# Substitutions in a minibinder against a Flavobacteriaceae fibronectin type-III domain-containing protein

A surface built from β-strands poses a mixed chemical problem. Its nonpolar side chains favor burial, while the exposed backbone and polar side chains beside them need hydrogen-bond partners once water is displaced. A helical binder, whose own backbone is largely engaged within its helices, must meet both demands with side chains. Here the surface belonged to a fibronectin type-III domain-containing protein from Flavobacteriaceae, and the binder was a 64-residue helical miniprotein. Each reported effect rests on a computed assessment of a predicted interface, so neither structures nor outcomes were measured.

Target sequence, possibly one domain of the protein: MKKISLLIIIVFCFNCSSNEDNEPKIGLPTLKTNSITNILSTSAESGGNISDNGGTEIISKGICWNKNTNPTINDDINIYSGENEEYKMEISNIESNTKYYVRAFATNSIGTSYGNELNFKTLKPITNEVILFKFTPDTGNNTSRLEYKIKFNNTNSINVNGFFKITLNIDGLINSHIANSNSQCYEIDADSSCILTFDEQSPLYLGKVNSIELVSVNYYLNN

Starting binder: MTKRELRSRIKSLVNNVIENLGDEELAIEMYEEFMGIDDEEEKEAALDRFEAIFIRKLRERDRQ

This is the structural model for those sequences.
């Protein structure tokens, strides 16, 4: 029965020879699109994970997005300039309260392939209204007084975190105050508002200030 | 915007970079680049870019 064993081995060698003698096939890359994270009002994060370059060098990789399905490299893109197979990138300059579709992409000499399509919706921006802004240069008690009330509105259906920035013009000099995680209005509940209050006096002997004007109010989401 | 106003804005920004990020090197780089620009419109554009960098770094700090 040696002839049967030799025939089986020869048949196996034909299959092995067919596989081993062929050059590796060159094809499109294989990749996935990373989860959408850090969704703000005009930005988010995504990325890609290339599992197979397709047998040849990756020339270009990144992410693409659009308001319509099946975004391509002809839509909005961010190109990753690093060498990593797994990459994280910003989706920027997008509209608030708007749905977007995202795909990772990778290009080799054969062409461009895309990861799975994901989608997300940007947040609505936090709006504000100035309820009160008043500077008193001389209270009559050897002090000056600055008082303001600013209402921040969260019309999103989720709680948000962020920090305000108040920019003042103090006798022609620009001065900004930026909040942190311990400040008023760092957290604003879904469909709610927060009122930032400030009321402080300063002794005139520390330096006379003749004018304080409100230049701008900002709220930067940091979910 | 006047030269005085532009100088005030860059000083405020770099102070915020130091106070909130502790990044004196970035503050120096921003200030030096700003002072190297002669054109007022280009200085305004540089301030916009610098503020965007600052806000991005604040977000990164708070997410850690």
């Amino acid at each position: 029965m040696k002839k049967i064993s030799l025939l089986i081995i020869i048949v196996f060698c034909f299959n092995c020879s067919s596989n081993e003698d062929n050059e590796p096939k060159i094809g499109l890359p294989t990749l996935k699109t990373n989860s959408i994270t850090n969704i703000l009002s005009t930005s988010a994060e995504s990325g890609g994970n290339i599992s197979d370059n397709g047998g040849t060098e990756i020339i270009s990789k990144g992410i693409c997005w659009n308001k319509n399905t099946n975004p391509t490299i002809n839509d909005d893109i961010n190109i990753y300039s690093g060498e990593n197979e797994e990459y994280k990138m910003e989706i920027s300059n997008i509209e608030s309260n708007t749905k977007y579709y995202v795909r990772a992409f990778a290009t080799n000499s054969i062409g461009t392939s895309y990861g799975n399509e994901l989608n997300f919706k940007t947040l609505k921006p936090i709006t504000n209204e100035v309820i009160l802004f008043k500077f008193t240069p001389d209270t009559g008690n050897n002090t000056s007084r600055l008082e303001y009330k600013i209402k921040f509105n969260n019309t999103n259906s989720i709680n948000v975190n962020g920090f305000f920035k108040i920019t003042l013009n103090i006798d022609g000099l620009i001065n900004s105050h930026i909040a942190n995680s311990n400040s008023q209005c760092y957290e604003i509940d879904a469909d709610s508002s927060c009122i930032l209050t400030f009321d402080e006096q300063s002794p005139l002997y520390l330096g006379k200030v003749n004018s304080i004007e409100l230049v701008s109010v900002n709220y930067y989401l940091n979910n | 915007m006047t030269k005085r106003e532009l100088r005030s804005r860059i000083k405020s920004l770099v102070n915020n970079v130091i106070e909130n990020l502790g990044d004196e090197e970035l503050a120096i780089e921003m200030y030096e680049e700003f002072m190297g620009i002669d054109d007022e419109e280009e200085k305004e554009a540089a301030l916009d870019r610098f503020e965007a960098i600052f806000i991005r770094k604040l977000r990164e700090r708070d997410r850690q």

In the starting model, binder helix 1 lay along the target strand bearing Leu173, Ile174 and Ser176. Helix 3 reached the target's Phe163, Lys165, Ile178 and residues 220–222, along with Asn38 and Leu40. Each step was made on, and compared with, the best design up to that point, called the reference. All substitutions were in the binder.

## 1. Gly36→Ala

Gly36, in helix 2, had no lasting contact with the target. Where Gly36→Ala was made, predicted affinity was essentially preserved, and the reference was unchanged. Ala36 also stayed clear of the target. Alanine generally suits a helix better than glycine, but any such benefit did not register at the interface.

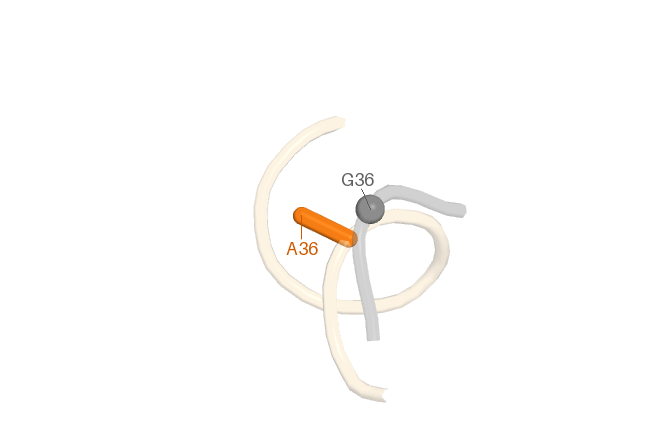
Gly36→Ala, with no target residue near enough to draw; throughout the close-ups, the old side chain is gray, the new one orange and target residues blue. Dashes in these pictures mark polar contacts in a single prediction; the text goes by what most predictions agree on, which may be fewer bonds.

## 2. Arg59→Glu

Arg59, in helix 3, rested against the target's Leu40 and Asn222 and hydrogen-bonded to the backbone of Leu221. Arg59→Glu yielded a binder predicted to grip the target less firmly than the reference, and it was not kept. The variant could not be placed reliably on the target. Glutamate is shorter than arginine and cannot donate a hydrogen bond to a backbone carbonyl, so it probably lost both the reach and the polar anchor.

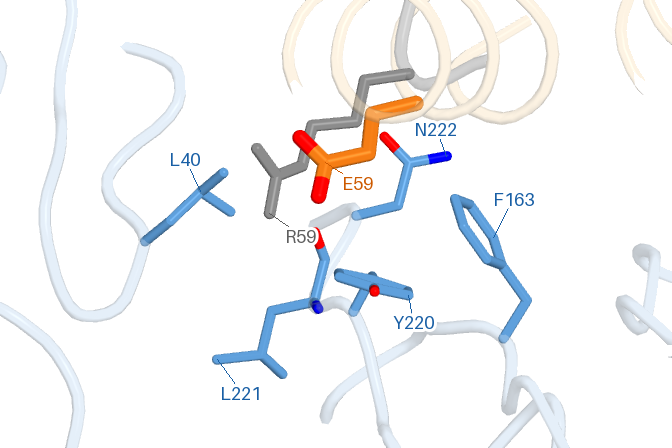
Arg59→Glu, overlaid on the earlier design's pose, with target Leu40, Phe163, Tyr220, Leu221 and Asn222.

## 3. Ile55→Val

Ile55, in helix 3, lay against the target's Tyr220. Against the reference, Ile55→Val likely lost on predicted binding, and isoleucine was retained. The variant's binding position was uncertain. Valine keeps the β-branch but has one carbon fewer, which suggests that the full length of isoleucine was needed to cover the aromatic ring.

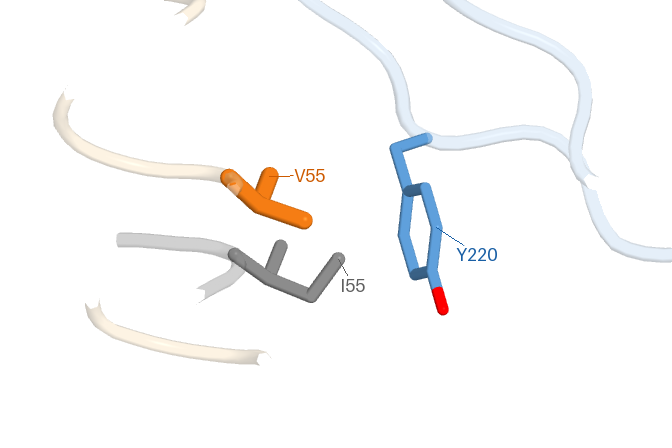
Ile55→Val with target Tyr220.

## 4. Phe54→Pro

Phe54, also in helix 3, made a nonpolar contact with the target's Ile178. When Phe54→Pro was modeled, the complex was strongly destabilized, and the substitution was discarded. No dependable binding arrangement emerged. Proline lacks the backbone NH that a helix requires, so it probably distorted helix 3 as well as withdrawing a large side chain from Ile178.

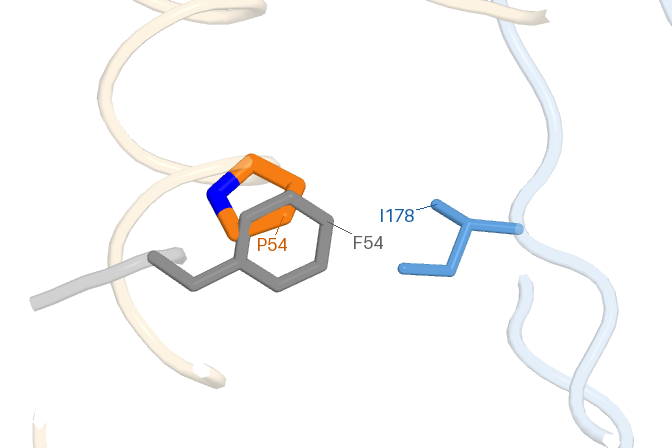
Phe54→Pro with target Ile178.

## 5. Arg9→His, Glu51→Arg and Leu58→Gln

In helix 1, Arg9 touched the target's Ile174. In helix 3, Glu51 formed a salt bridge with target Lys165, and Leu58 sat against Phe163 and Ile178. For the three substitutions together, predicted binding was greatly weakened relative to the reference, and none was kept.

The model gave no trustworthy placement for this variant. Arg51 would set a positive charge beside Lys165, Gln58 would bring a polar amide onto a hydrophobic patch, and His9 would offer less reach toward Ile174. Any of these could have contributed, and their effects could not be separated.

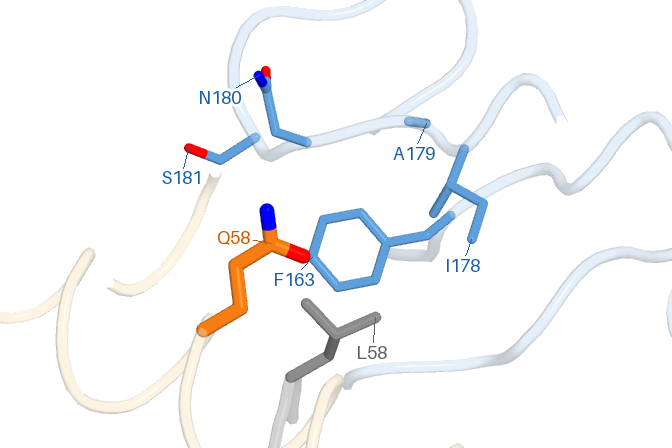
Leu58→Gln with target Phe163, Ile178, Ala179, Asn180 and Ser181.

## 6. Glu5→Gln, Leu58→Met and Arg61→Lys

Neither Glu5 in helix 1 nor Arg61 in helix 3 had a persistent target contact, whereas Leu58 touched Phe163 and Ile178. With all three substitutions, the binder was predicted to bind more tightly, and it became the reference.

Gln5 now lay against the target's Ile174, Met58 touched Phe163 and Asn180, and Lys61 remained away from the interface. Elsewhere, binder Arg4 gained a contact with Leu173 and a hydrogen bond to the Asp171 backbone, and binder Asn20 bonded to the Ile178 backbone. Broader engagement of helix 1 and a flexible nonpolar side chain at 58 were plausible contributors, but no single substitution could be credited.

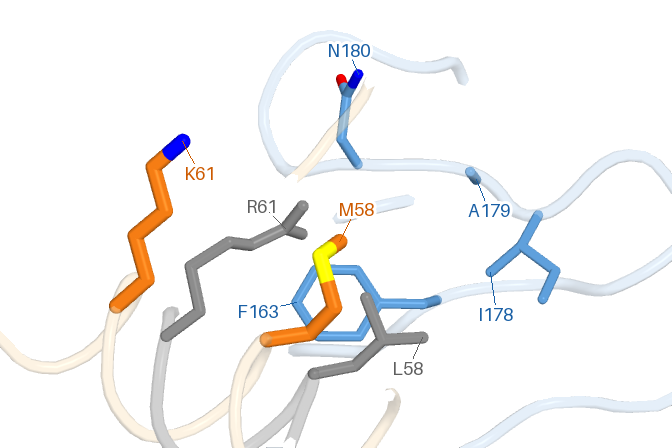
Leu58→Met and Arg61→Lys with target Phe163, Ile178, Ala179 and Asn180.

## 7. Arg9→Glu

Arg9 lay against the target's Ile174. Where Arg9→Glu reversed its charge, computed affinity held about level, and the reference stood. Glu9 kept the Ile174 contact. Binder Asn16 gained a hydrogen bond to the Ile178 backbone, while Arg4 lost its bond to Asp171. The contact at position 9 therefore seemed to depend on the side chain's methylene groups more than on its charge.

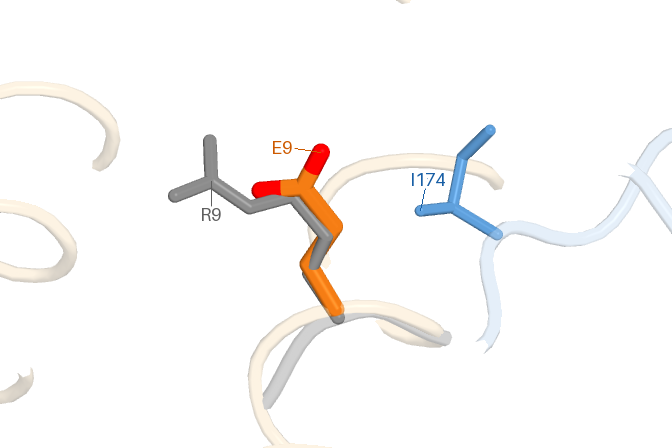
Arg9→Glu with target Ile174.

## 8. Arg9→Lys

The same arginine, still beside target Ile174, was next replaced without changing its charge. Arg9→Lys yielded a binder expected to grip about as firmly as the reference, and it was not adopted. Lys9 also touched Ile174. Arginine, glutamate and lysine all have an aliphatic stem, which was probably sufficient here.

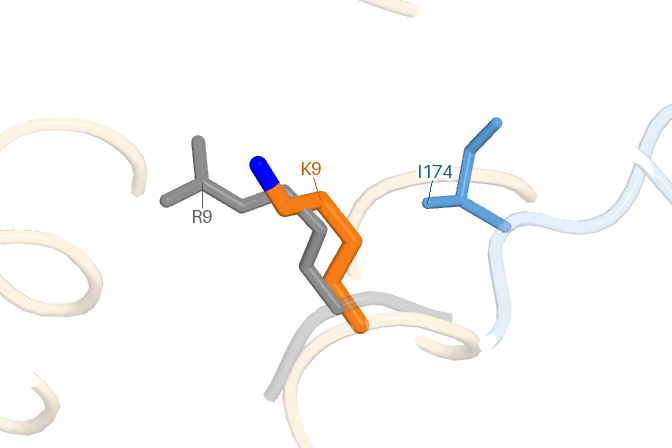
Arg9→Lys with target Ile174.

## 9. Phe54→Met

Phe54 presented its ring to the target's Ile178. Against the reference, Phe54→Met likely won on predicted binding, and it was carried forward.

Met54 kept that contact, and three more binder residues engaged Ile178: Glu51 and Met58 by packing, and Asn16 through a backbone hydrogen bond. The Arg4–Asp171 bond and the Gln5–Ile174 contact were lost. A flexible side chain may have let its neighbors close around Ile178 more easily than a rigid ring did. Unlike proline, methionine also supports a helix.

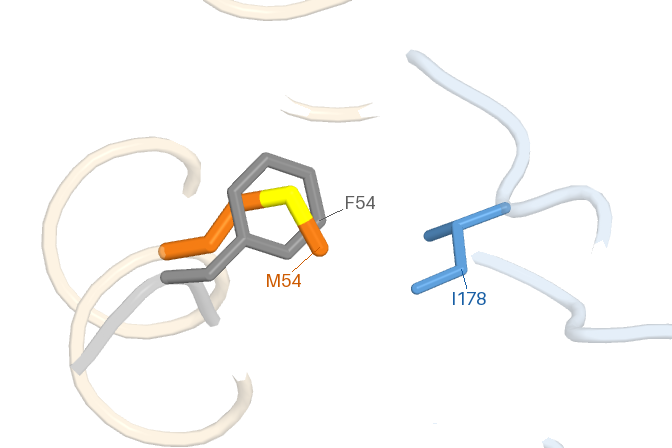
Phe54→Met with target Ile178.

## 10. Asp62→Met

Asp62, near the end of helix 3, touched the target's Phe163 and Tyr186 and hydrogen-bonded to Tyr186 and Asn222. When Asp62→Met was modeled, the complex was greatly destabilized, and aspartate was retained.

Met62 touched Phe163 and Ser181 but made neither hydrogen bond. Binder Arg63 also lost hydrogen bonds to Asn38 and Asn222, and Arg9 lost contact with Ile174. The short carboxylate appeared to organize a polar network that nonpolar bulk could not replace, despite the aromatic residues nearby.

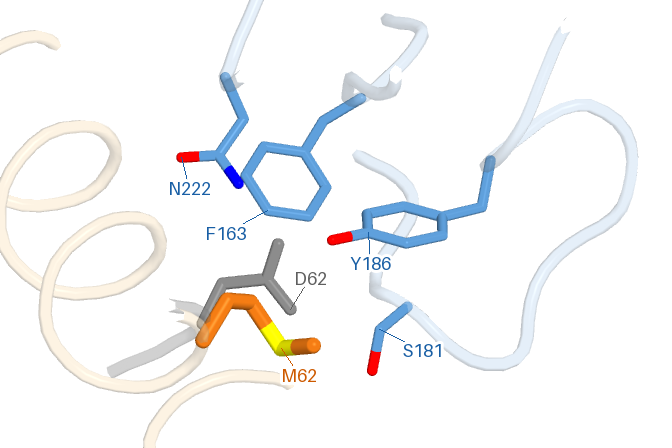
Asp62→Met with target Phe163, Ser181, Tyr186 and Asn222.

## 11. Asn16→Ile

Asn16, in helix 1, hydrogen-bonded to the target backbone at Ser176 and Ile178 and also lay against Ile178. With Asn16→Ile, predicted binding was weakened relative to the reference, which was left as it was.

Ile16 touched both residues but had no polar group to offer their backbone. Binder Asn20 lost its bonds to Ile178 and Asn180, and Glu51 lost contact with Ile178. The Arg4–Asp171 and Gln5–Ile174 contacts returned, evidently without making up the difference. Covering the strand backbone without supplying a hydrogen-bond partner was the likely cost.

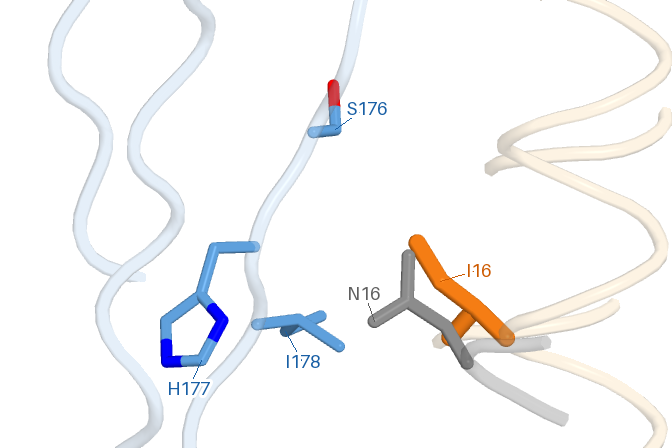
Asn16→Ile with target Ser176, His177 and Ile178.

## 12. Asn20→Leu

One helical turn further along, Asn20 hydrogen-bonded to the target's Asn180 and to the backbone of Ile178. The Asn20→Leu variant was predicted to bind more tightly and became the reference.

Leu20 traded those bonds for packing against Ile178, and the Arg4–Asp171 and Gln5–Ile174 contacts were restored. The Asn16 bond to Ile178 and the Glu51–Ile178 and Met58–Asn180 contacts disappeared, although Asn16 still bonded to Ser176. Leucine probably extended the nonpolar cluster that Met54 and Met58 formed around Ile178, and it also favors a helix more than asparagine does. Similar polar-to-nonpolar changes at 16 and 20 thus had opposite predicted effects.

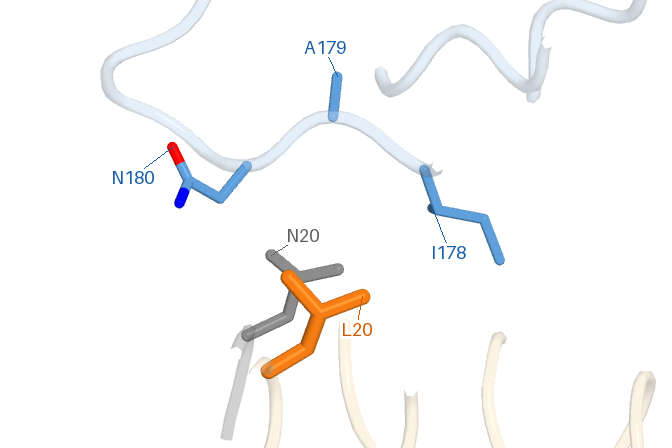
Asn20→Leu with target Ile178, Ala179 and Asn180.

## 13. Arg63→Asn

Arg63, at the end of helix 3, lay against the target's Asn38 and hydrogen-bonded to both the backbone and the side chain of Asn222. Where Arg63→Asn was made, predicted affinity slipped, and the substitution was dropped. Asn63 only grazed Asn222. Although its amide can form hydrogen bonds, it was probably too short to reach arginine's partners.

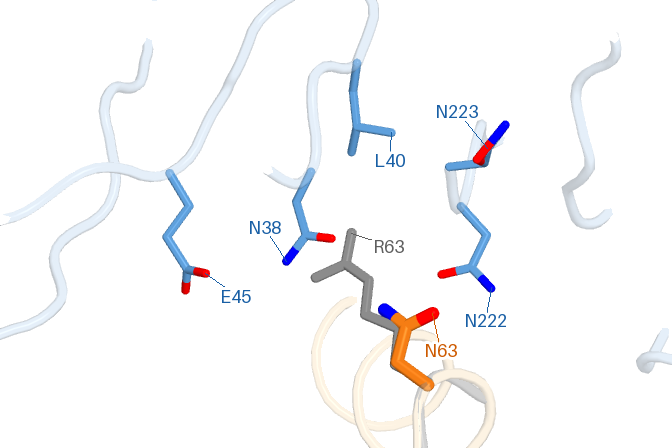
Arg63→Asn with target Asn38, Leu40, Glu45, Asn222 and Asn223.

## 14. Arg4→Lys

Arg4, near the start of helix 1, touched the target's Leu173 and hydrogen-bonded to the loop backbone at Asp171. Arg4→Lys yielded a binder modeled to hold the target about as firmly as the reference, so arginine stayed. Lys4 kept the Leu173 contact but not the hydrogen bond. That bond had come and gone in earlier steps and seemed to contribute little.

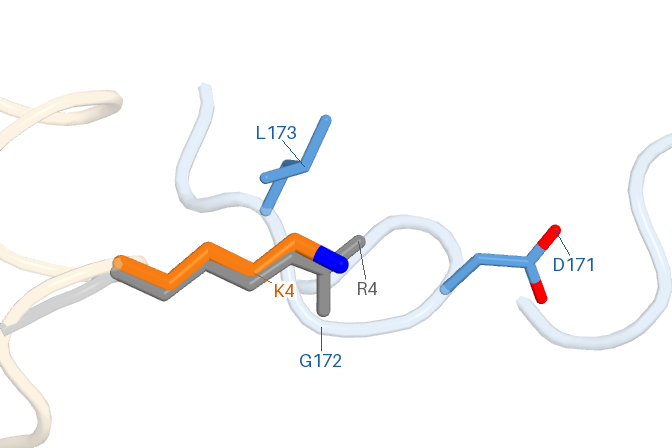
Arg4→Lys with target Asp171, Gly172 and Leu173.

## 15. Glu32→Asp

Glu32, in helix 2, did not consistently touch the target. Against the reference, Glu32→Asp likely tied on predicted binding and was not taken up. Asp32 made no lasting contact either, as expected for a charge-preserving change away from the interface.

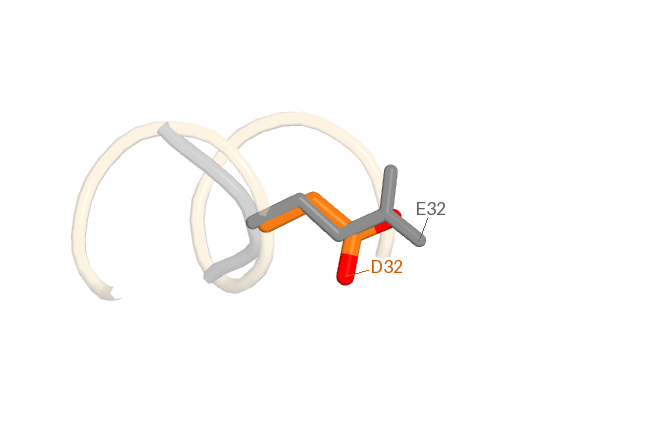
Glu32→Asp, with no target residue close enough to show.

## 16. Arg63→Lys

Arg63 still bridged the target's Asn38 and Asn222, bonding to the latter's backbone and side chain. When Arg63→Lys was modeled, the complex was destabilized, and the reference was retained. Lys63 kept only the backbone bond to Asn222. Together with the asparagine result, this suggested that neither polarity nor positive charge was enough, and that the site favored a long side chain ending in a broad guanidinium group.

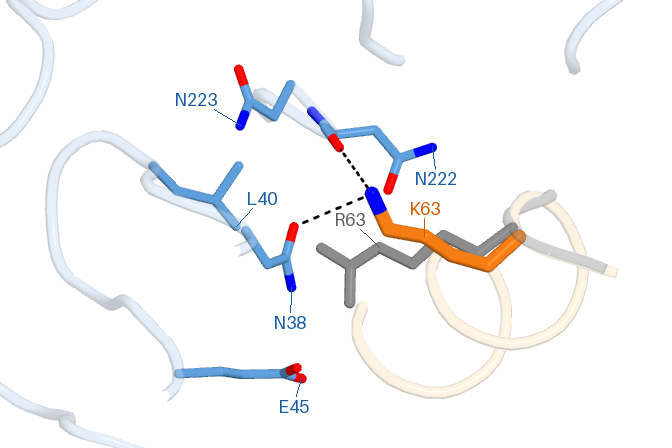
Arg63→Lys with target Asn38, Leu40, Glu45, Asn222 and Asn223.

## 17. Met30→Phe

Met30, in helix 2, had no regular partner on the target. With Met30→Phe, predicted binding was essentially unchanged, and methionine was kept. Phe30 did not engage the target either, so the added aromatic bulk apparently left the binding face undisturbed.

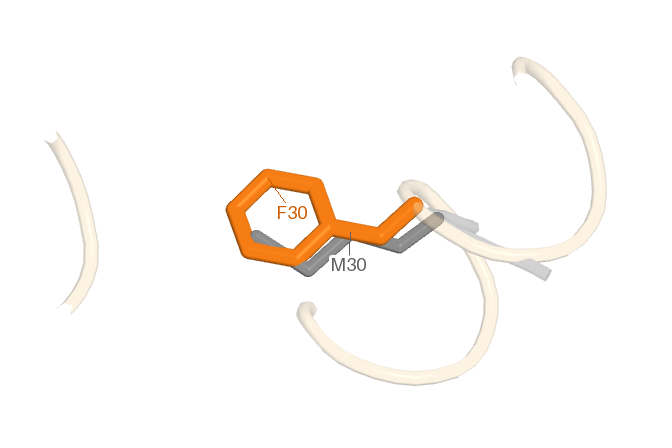
Met30→Phe, with no target residue within drawing range.

## 18. Arg4→Met

Arg4 retained its contact with the target's Leu173 and its bond to the Asp171 backbone. The Arg4→Met variant was predicted to bind much like the reference and did not replace it. Met4 lay against Leu173 with neither a charge nor a hydrogen bond. As with lysine, a long stem beside Leu173 appeared adequate.

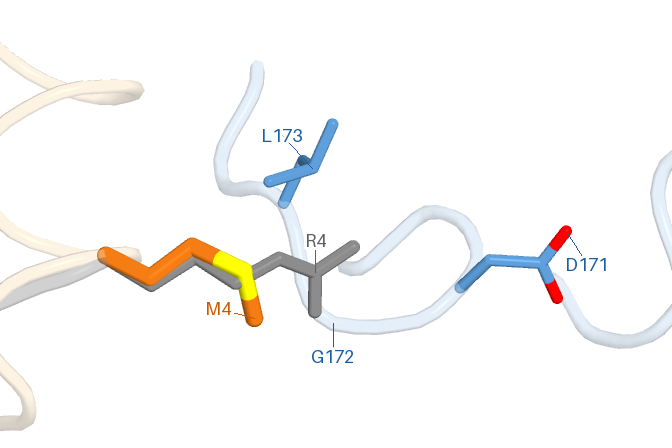
Arg4→Met with target Asp171, Gly172 and Leu173.

## The resulting design

The best design overall came from step 12 and carried Glu5→Gln, Asn20→Leu, Phe54→Met, Leu58→Met and Arg61→Lys. Its predicted binding was far better than that of the starting binder, and its interface was modeled with confidence.

Final binder: MTKRQLRSRIKSLVNNVIELLGDEELAIEMYEEFMGIDDEEEKEAALDRFEAIMIRKMREKDRQ

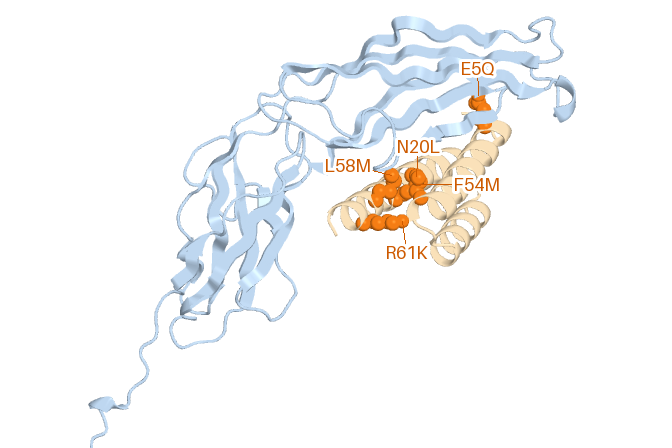
The final complex, with the target in pale blue, the binder in pale orange and side chains that differ from the start as orange spheres.

## What the predictions favored at this site

The predictions favored a nonpolar cluster around the target's Ile178 and Phe163. Binder Leu20 and Met54 each improved predicted binding alone, and Met58, which touched both target residues, arrived as part of a favorable group. Beside this cluster, isoleucine at 55 suited target Tyr220 better than valine.

Specific polar side chains were favored around it. Binder Asn16 bonded to the target backbone at Ser176, while Ser8 and Ser12, which were never varied, bonded along the same strand. Binder Arg59, Asp62 and Arg63 held the region around target Asn222, with further bonds to Leu221 and Tyr186. Binder Glu51 paired with target Lys165, although it was never tested alone. Positions 4 and 9 tolerated different charges on side chains able to reach Leu173 and Ile174, and the substitutions in helix 2 made little difference.

The predictions argued against proline within helix 3, a shorter side chain at 55, glutamate at 59, nonpolar replacements at 16 and 62, and asparagine or even lysine at 63. Overall, they favored adaptable hydrophobic packing around Ile178, with the hydrogen bonds to Ser176 and the Asn222 region left intact.